Biochemist: The target is a bacterial AraC family transcriptional regulator, possibly just one domain of it, and the binder is a nanobody.

Target: MANARMKLFLRYIHDHYTEHISLADIAKSANVSESETLRCFKLCMQMTPYRYLLELRLERAAKLLRETDEPVTNIADMVGFSQVSYFGKCFKTKTGYSPKEYRE

Starting nanobody, numbered sequentially along the chain: QVQLQESGGGLVQAGGSLRLSCAASGYTLSLLRMGWYRQAPGKEREFVAAITIAGDTNYADSVKGRFTISRDNAKNTVYLQMNSLKPEDTAVYYCAASFSLIGRFDYWGQGTQVTVSS

Computed backbone of the complex, before any changes:
């Protein structure tokens, strides 16, 4: 059932988002194929697993920006981005603010 | 298509309480980020509260400590408990939803009027 599988997928992503996650890892969390995983995400969330992971990392970064004094470069690494410039671009695209602006 | 319907607004004396409800249809609420906004006459719509898929909450400074957002996934409903109401809280209150975990809200209800008299 797509909703029950979706809960397993989301639990896995939320538990591991700071690490490298493959589609195969997500699929394995509910013991289904990669194709079924993609179908479930499209049906239930109207987005890809990759987009969900990106948005989760950005949401967690937004929380850290407001709640801590961590440097922006450290926050990018803490939430699973390997490049701070890409983090900054994605963050601004989704929130309308750079990480520095969001903190102020 | 997500559809949202607010209820529970009305007239209340300053210092009183109201609970607003927002029923979602056309989609399960548990997979949506939900929020409340308000708009007073002649002013821009402003943020009040939001709740993430994970249950994390966020509030505007003007309502912290007085308002509580919550959700009941079994009833497909999100609530705004408003305590210690002030005349400045008078507004049309809007429920909002999004599939996105961050950024703007995509779906909006029609609004419910809250009027706080002194």
């Amino acid at each position: 059932m797509a909703n029950a599988r979706m809960k397993l997928f989301l639990r896995y992503i939320h538990d591991h988002y700071t690490e490298h996650i493959s589609l195969a890892d997500i699929a394995k969390s509910a013991n289904v194929s990669e194709s079924e995983t993609l179908r479930c995400f499209k049906l239930c969330m109207q987005m890809t697993p990759y987009r969900y992971l990106l948005e989760l990392r950005l949401e967690r970064a937004a929380k850290l920006l407001r709640e801590t004094d961590e440097p922006v470069t450290n926050i990018a690494d803490m939430v699973g981005f390997s490049q701070v410039s890409y983090f900054g671009k994605c963050f601004k695209t989704k929130t309308g603010y750079s990480p520095k602006e969001y903190r102020e | 298509q997500v559809q949202l319907q607010e209820s529970g607004g009305g007239l209340v004396q300053a210092g009183g309480s109201l609970r607003l409800s927002c029923a979602a249809s056309g989609y399960t609420l548990s997979l949506l980020r939900m929020g409340w906004y308000r708009q007073a006459p002649g002013k821009e719509r402003e943020f009040v509260a939001a709740i993430t898929i994970a249950g994390d909450t966020n509030y505007a400074d003007s309502v912290k400590g007085r308002f509580t957002i919550s959700r009941d996934n079994a009833k497909n409903t999100v609530y705004l408990q408003m305590n210690s109401l002030k005349p400045e809280d008078t507004a049309v209150y809007y429920c909002a939803a999004s599939f996105s975990l961050i950024g703007r809200f995509d779906y909006w209800g029609q609004g419910t009027q809250v009027t706080v008299s002194s």

What is the site like?

Structural biologist: It is mostly helical, mixing hydrophobic and charged side chains. The nanobody's CDR1 meets target C44 and M45, D56 in CDR2 pairs with target R60, and CDR3 stretches from target M45 and Q46 to K94 and T95. Every structure and binding effect here is computed rather than measured.

Biochemist: The starting design is our first incumbent, the best so far. Is the L101W/I102L mutant, in CDR3, a stronger or weaker candidate?

Structural biologist: Far weaker, by prediction. Binder L101 rests against target Y52, E55 and L56, and I102 against L58, E59, K94 and T95. The mutant has no reliable pose. Tryptophan may be too bulky, but either substitution could be responsible.

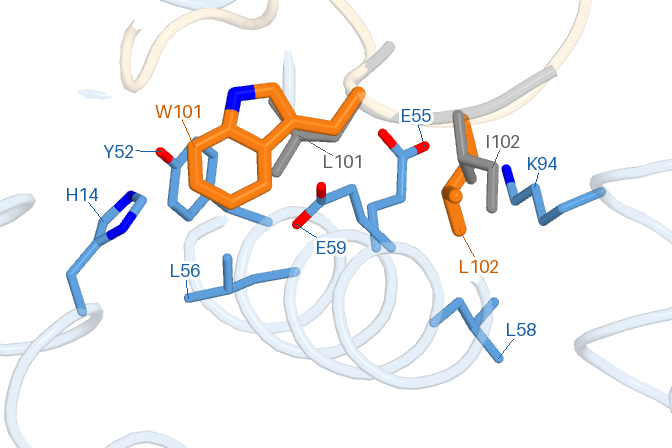
L101W/I102L laid onto the incumbent's pose near target Y52, L56 and L58, with old side chains gray, new ones orange and target residues blue. Each close-up shows one of several predicted models, with close polar atoms joined by dashes; the text follows the consensus of the predictions, so the two can differ.

Biochemist: Is S98G/I102L tighter or looser than the incumbent?

Structural biologist: Predicted looser, again with an uncertain pose. Binder S98 has no steady target contact, but glycine could make CDR3 floppier, and leucine branches differently from the well-packed I102. The effects can't be separated.

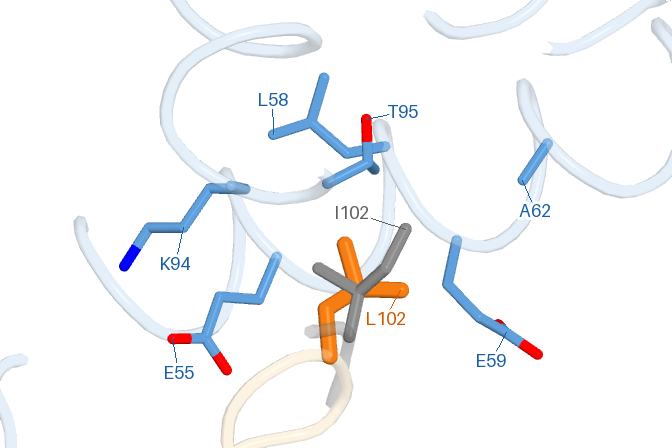
I102L beside target L58, E59, K94 and T95.

Biochemist: Gain, loss or no change from L31G in CDR1?

Structural biologist: A large predicted loss. Binder L31 leans on target M45. Glycine removes that side chain and the model cannot settle on a pose, suggesting a hydrophobic anchor matters here.

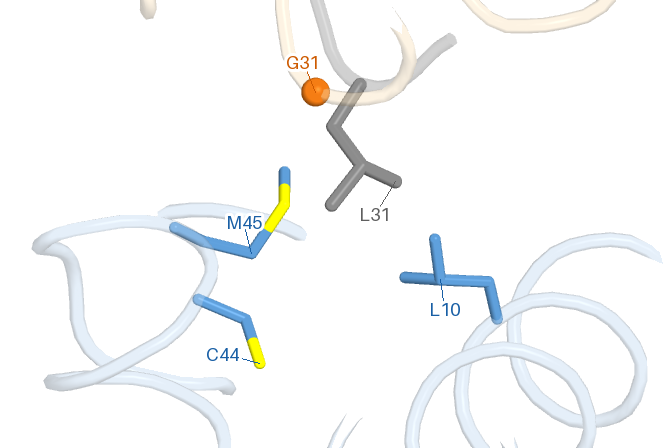
L31G near target L10, C44 and M45.

Biochemist: Does L101F/I102L lose or gain affinity?

Structural biologist: It is expected to lose a great deal. No dependable pose replaces the original packing around target Y52, L56 and L58. Both substitutions stay hydrophobic, so shape probably matters too, although I102L obscures what the ring itself does.

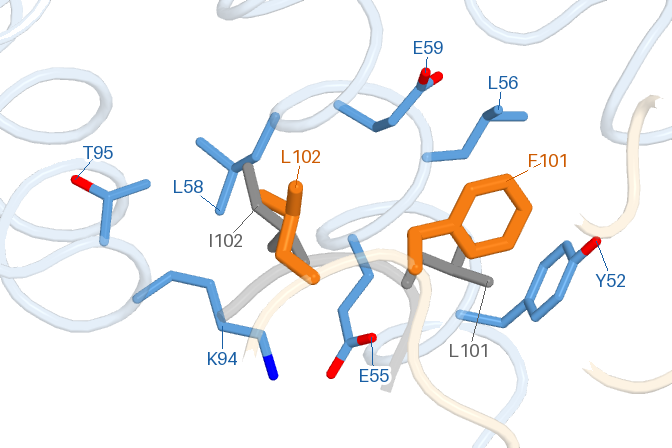
L101F/I102L near target Y52, E55, L56 and L58.

Biochemist: Does S100R/I102V hurt binding?

Structural biologist: Yes, badly in the prediction, and the pose is unresolved. Binder S100 only grazes target M47 and E55. Arginine might crowd that spot or repel target R51, while valine offers less surface than I102 to target L58.

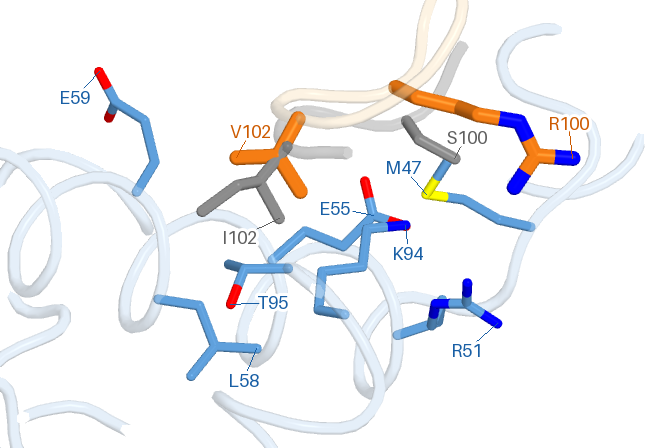
S100R/I102V near target M47, R51, E55 and L58.

Biochemist: Would L31F be a stronger or weaker candidate?

Structural biologist: Stronger, the model says. Where leucine reaches only target M45, phenylalanine also covers N3, M6, L10 and C44, apparently filling a largely hydrophobic patch. Binder I53 gains packing against target M45, while binder Y27 loses its packing against C44. This becomes the incumbent.

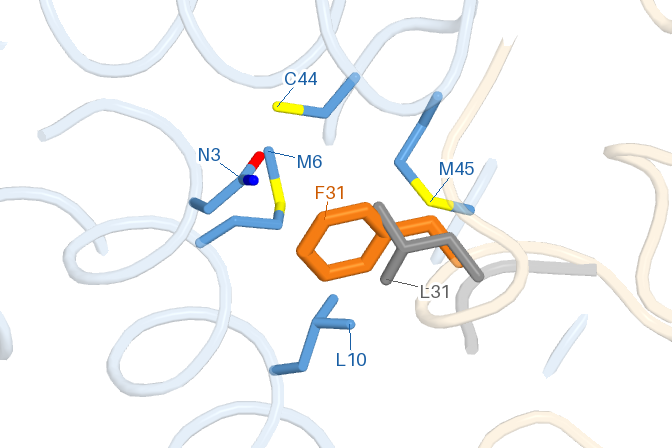
L31F among target N3, M6, L10, C44 and M45.

Biochemist: Is Y27T/F31T tighter or looser than that?

Structural biologist: Much looser, as modelled. Binder Y27 now hydrogen-bonds to target Q46, whereas T27 makes no lasting contact. T31 keeps target C44 and M45 and bonds to the C44 backbone, but gives up N3, M6 and L10. The new bond seems poor compensation for the combined losses.

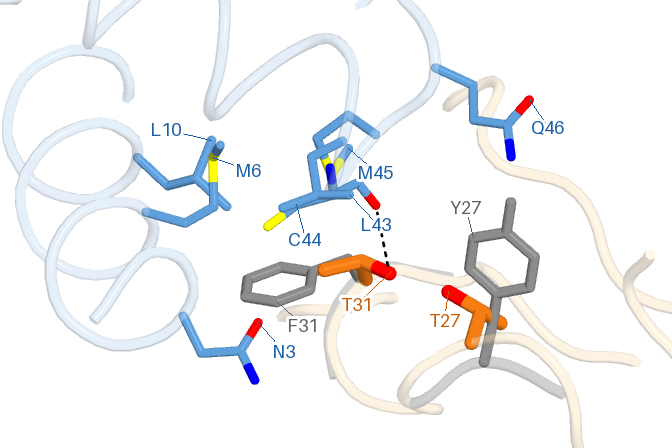
Y27T/F31T near target M6, L10, C44 and Q46.

Biochemist: Gain or loss from S30E/N58D?

Structural biologist: A predicted gain. In CDR1, binder S30 has no steady partner, but E30 forms a salt bridge with target K7. Binder position 58, in CDR2, makes no steady contact before or after. The bridge is the likelier explanation, though it isn't tested alone. Both substitutions join the incumbent.

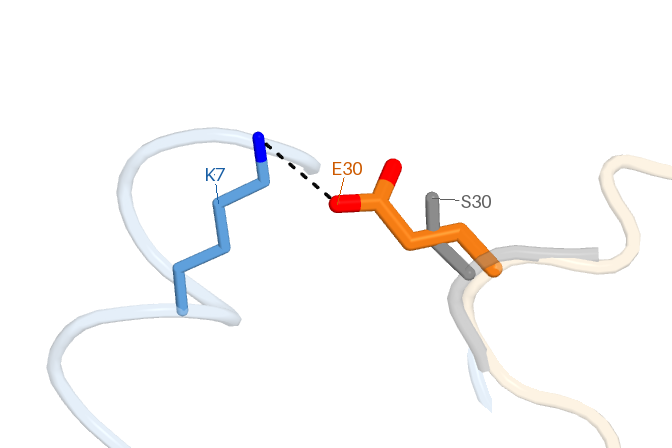
S30E beside target K7.

Biochemist: Does F99N/S100D, in CDR3, lose or gain affinity?

Structural biologist: It loses affinity in the model. Binder F99 lies against target M45 and Q46, which asparagine merely brushes. Binder S100 by now hydrogen-bonds to target R51; aspartate makes that a salt bridge but also presses against the like-charged E55. Lost packing and repulsion may outweigh the bridge.

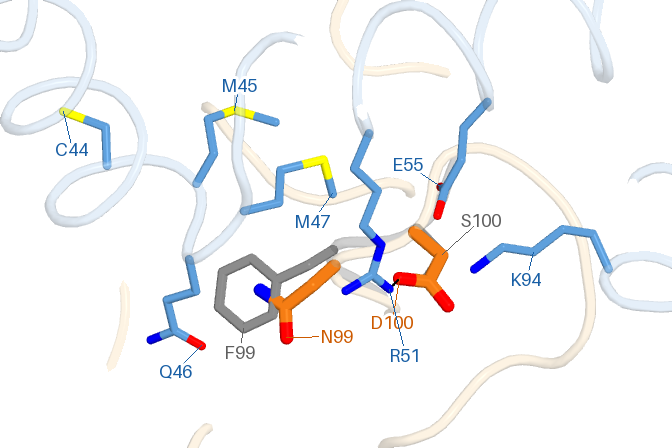
F99N/S100D near target M45, Q46, R51 and E55.

Biochemist: Does I102K hurt binding?

Structural biologist: Yes, severely by prediction, leaving no trustworthy pose. Isoleucine nestles among target L58, E59, K94 and T95. Lysine could in principle pair with E59, but this spot seems to favor a compact hydrophobic group over a long chain carrying charge toward K94.

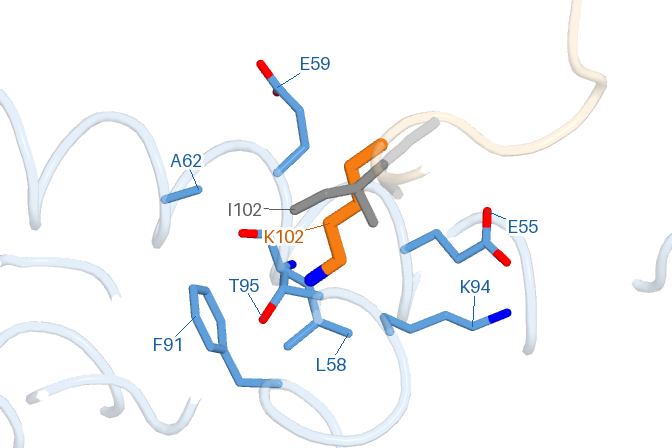
I102K laid onto the incumbent's pose near target L58, E59, K94 and T95.

Biochemist: Is Y27Q/L29V, in CDR1, a stronger or weaker candidate?

Structural biologist: Predicted stronger. Binder Y27 at this stage only skims target L43, C44 and Q46, while glutamine hydrogen-bonds to the C44 backbone, which its flexible amide may reach more easily. Neither L29 nor V29 holds a target contact, and binder F31 loses its packing on target M45. The credit can't be divided, and both substitutions enter the incumbent.

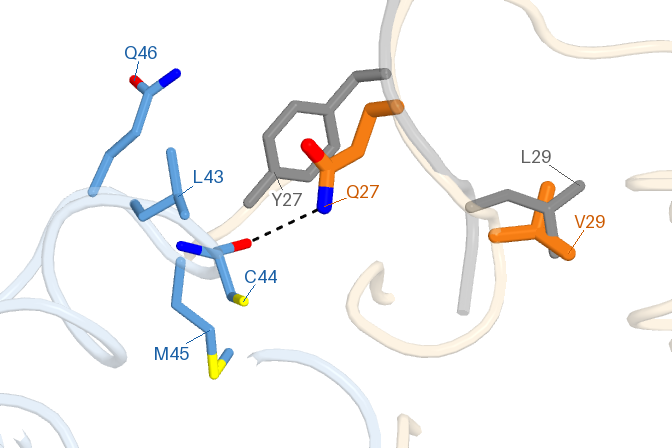
Y27Q/L29V near target L43, C44 and Q46.

Biochemist: Tighter or looser with F31Y/S100N?

Structural biologist: Computed to be looser. Tyrosine keeps the ring's contacts, regains target M45 and adds hydrogen bonds to target N3, while N100 bonds to target R51 as serine does. The contacts don't explain the drop. Taking a hydroxyl out of water may be costly, or asparagine may fit less well.

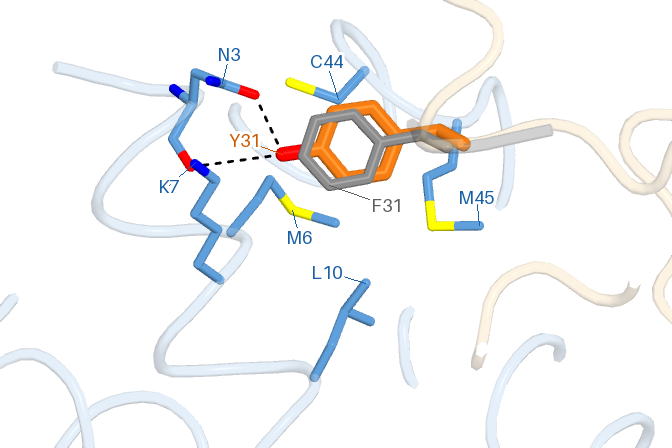
F31Y among target N3, M6, L10, C44 and M45.

Biochemist: Gain or loss from D58Q/G103Y?

Structural biologist: A modelled loss. Binder position 58 still has no steady partner. In CDR3, tyrosine packs against target K94, which G103 hardly reaches, and binder S100 switches its hydrogen bond from target R51 to E55. Perhaps the loop needs glycine's flexibility, or the lost negative charge matters.

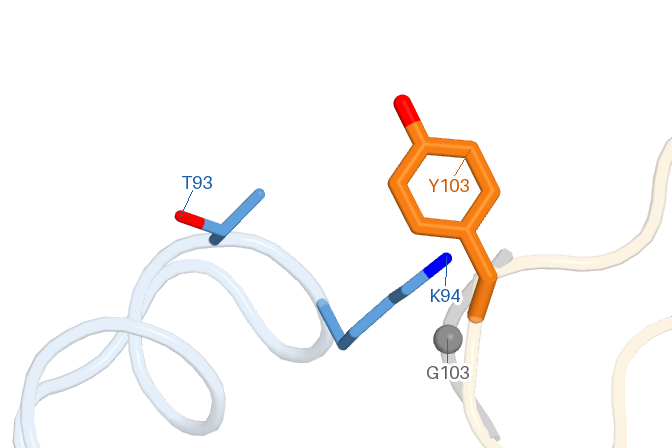
G103Y beside target T93 and K94.

Biochemist: Does F99H/L101H lose or gain affinity?

Structural biologist: It is predicted to lose heavily. H99 hydrogen-bonds to target Q46 but lets go of M45. H101 keeps leucine's contacts, including the backbone bond to target E55, and adds a bond to Y52. Binder F31 and I53 also gain packing, on target M45 and Y52 respectively. Despite those additions, polar rings seem poor replacements for this hydrophobic pair.

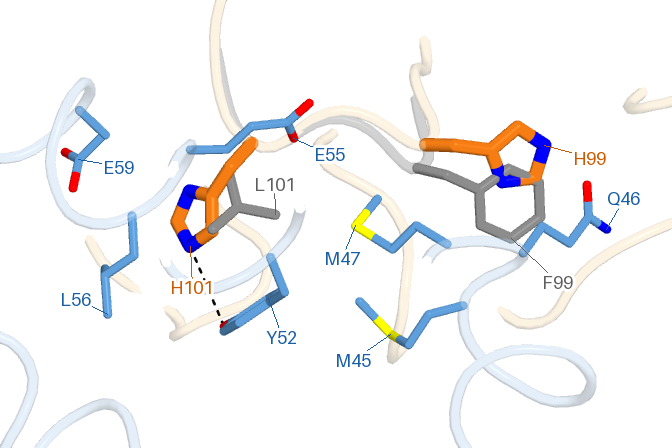
F99H/L101H near target M45, Q46, Y52, E55 and L56.

Biochemist: Does F31M hurt binding?

Structural biologist: Yes, the predicted drop is large. Methionine touches target M6 and M45 but abandons N3, L10 and C44. As a lone substitution, it suggests that a flexible hydrophobic chain cannot cover this patch as a broad, rigid ring does.

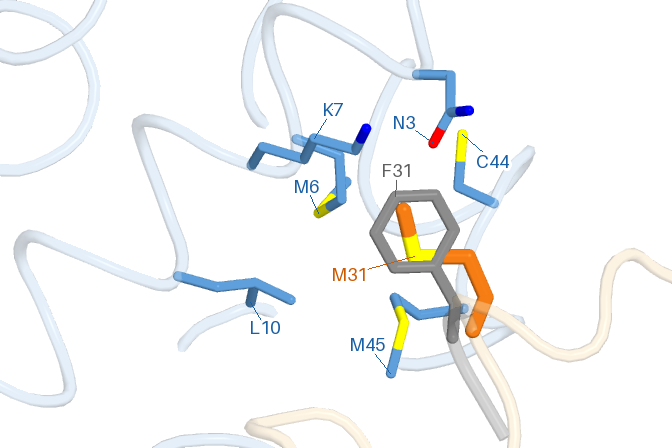
F31M near target N3, M6, L10, C44 and M45.

Biochemist: Would I53Y/F99Q be a stronger or weaker candidate?

Structural biologist: Far weaker, by prediction. In CDR2, binder I53 lightly touches target L10, M45 and Y52, whereas tyrosine packs against L10. Q99 hydrogen-bonds to target Q46 but loses M45. Every polar replacement for F99 gives up that packing and fares worse, though each comes with another substitution.

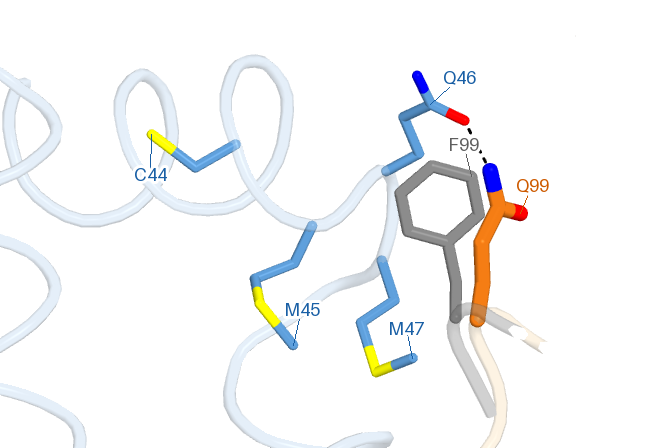
F99Q near target M45, Q46 and M47.

Biochemist: Which design comes out best overall?

Structural biologist: The one carrying Y27Q/L29V/S30E/L31F/N58D. It is predicted to be far better than the start, with a confidently modelled interface.

Final nanobody: QVQLQESGGGLVQAGGSLRLSCAASGQTVEFLRMGWYRQAPGKEREFVAAITIAGDTDYADSVKGRFTISRDNAKNTVYLQMNSLKPEDTAVYYCAASFSLIGRFDYWGQGTQVTVSS

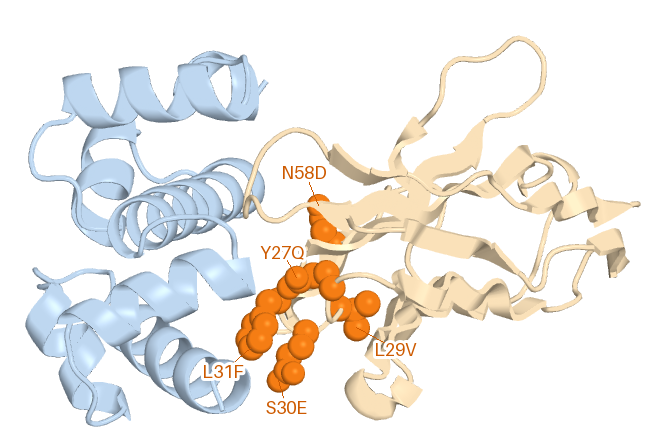
The final complex, with the target pale blue, the binder pale orange and side chains that differ from the start shown as orange spheres.

Biochemist: So what does this target want from a binder?

Structural biologist: The predictions favor hydrophobic anchors of the right shape. The clearest is phenylalanine at binder position 31, against target N3, M6, L10 and C44. In CDR3, they favor keeping F99 on target M45 and Q46, L101 on Y52, E55 and L56, and I102 among L58, E59, K94 and T95.

Around those anchors, the favored design has matched polar partners: binder Q27 with the target C44 backbone, E30 with K7, and a small S100 with R51. Binder D56 pairs with target R60 and K63, though it is never varied.

The predictions argue against a small or flexible residue at binder position 31 and lysine at 102. Less conclusively, since the substitutions come in pairs, they disfavor polar residues at 99, rings at 101 and even conservative swaps at 102. Extra hydrogen bonds or salt bridges don't appear to repay the loss of a well-fitted hydrophobic side chain.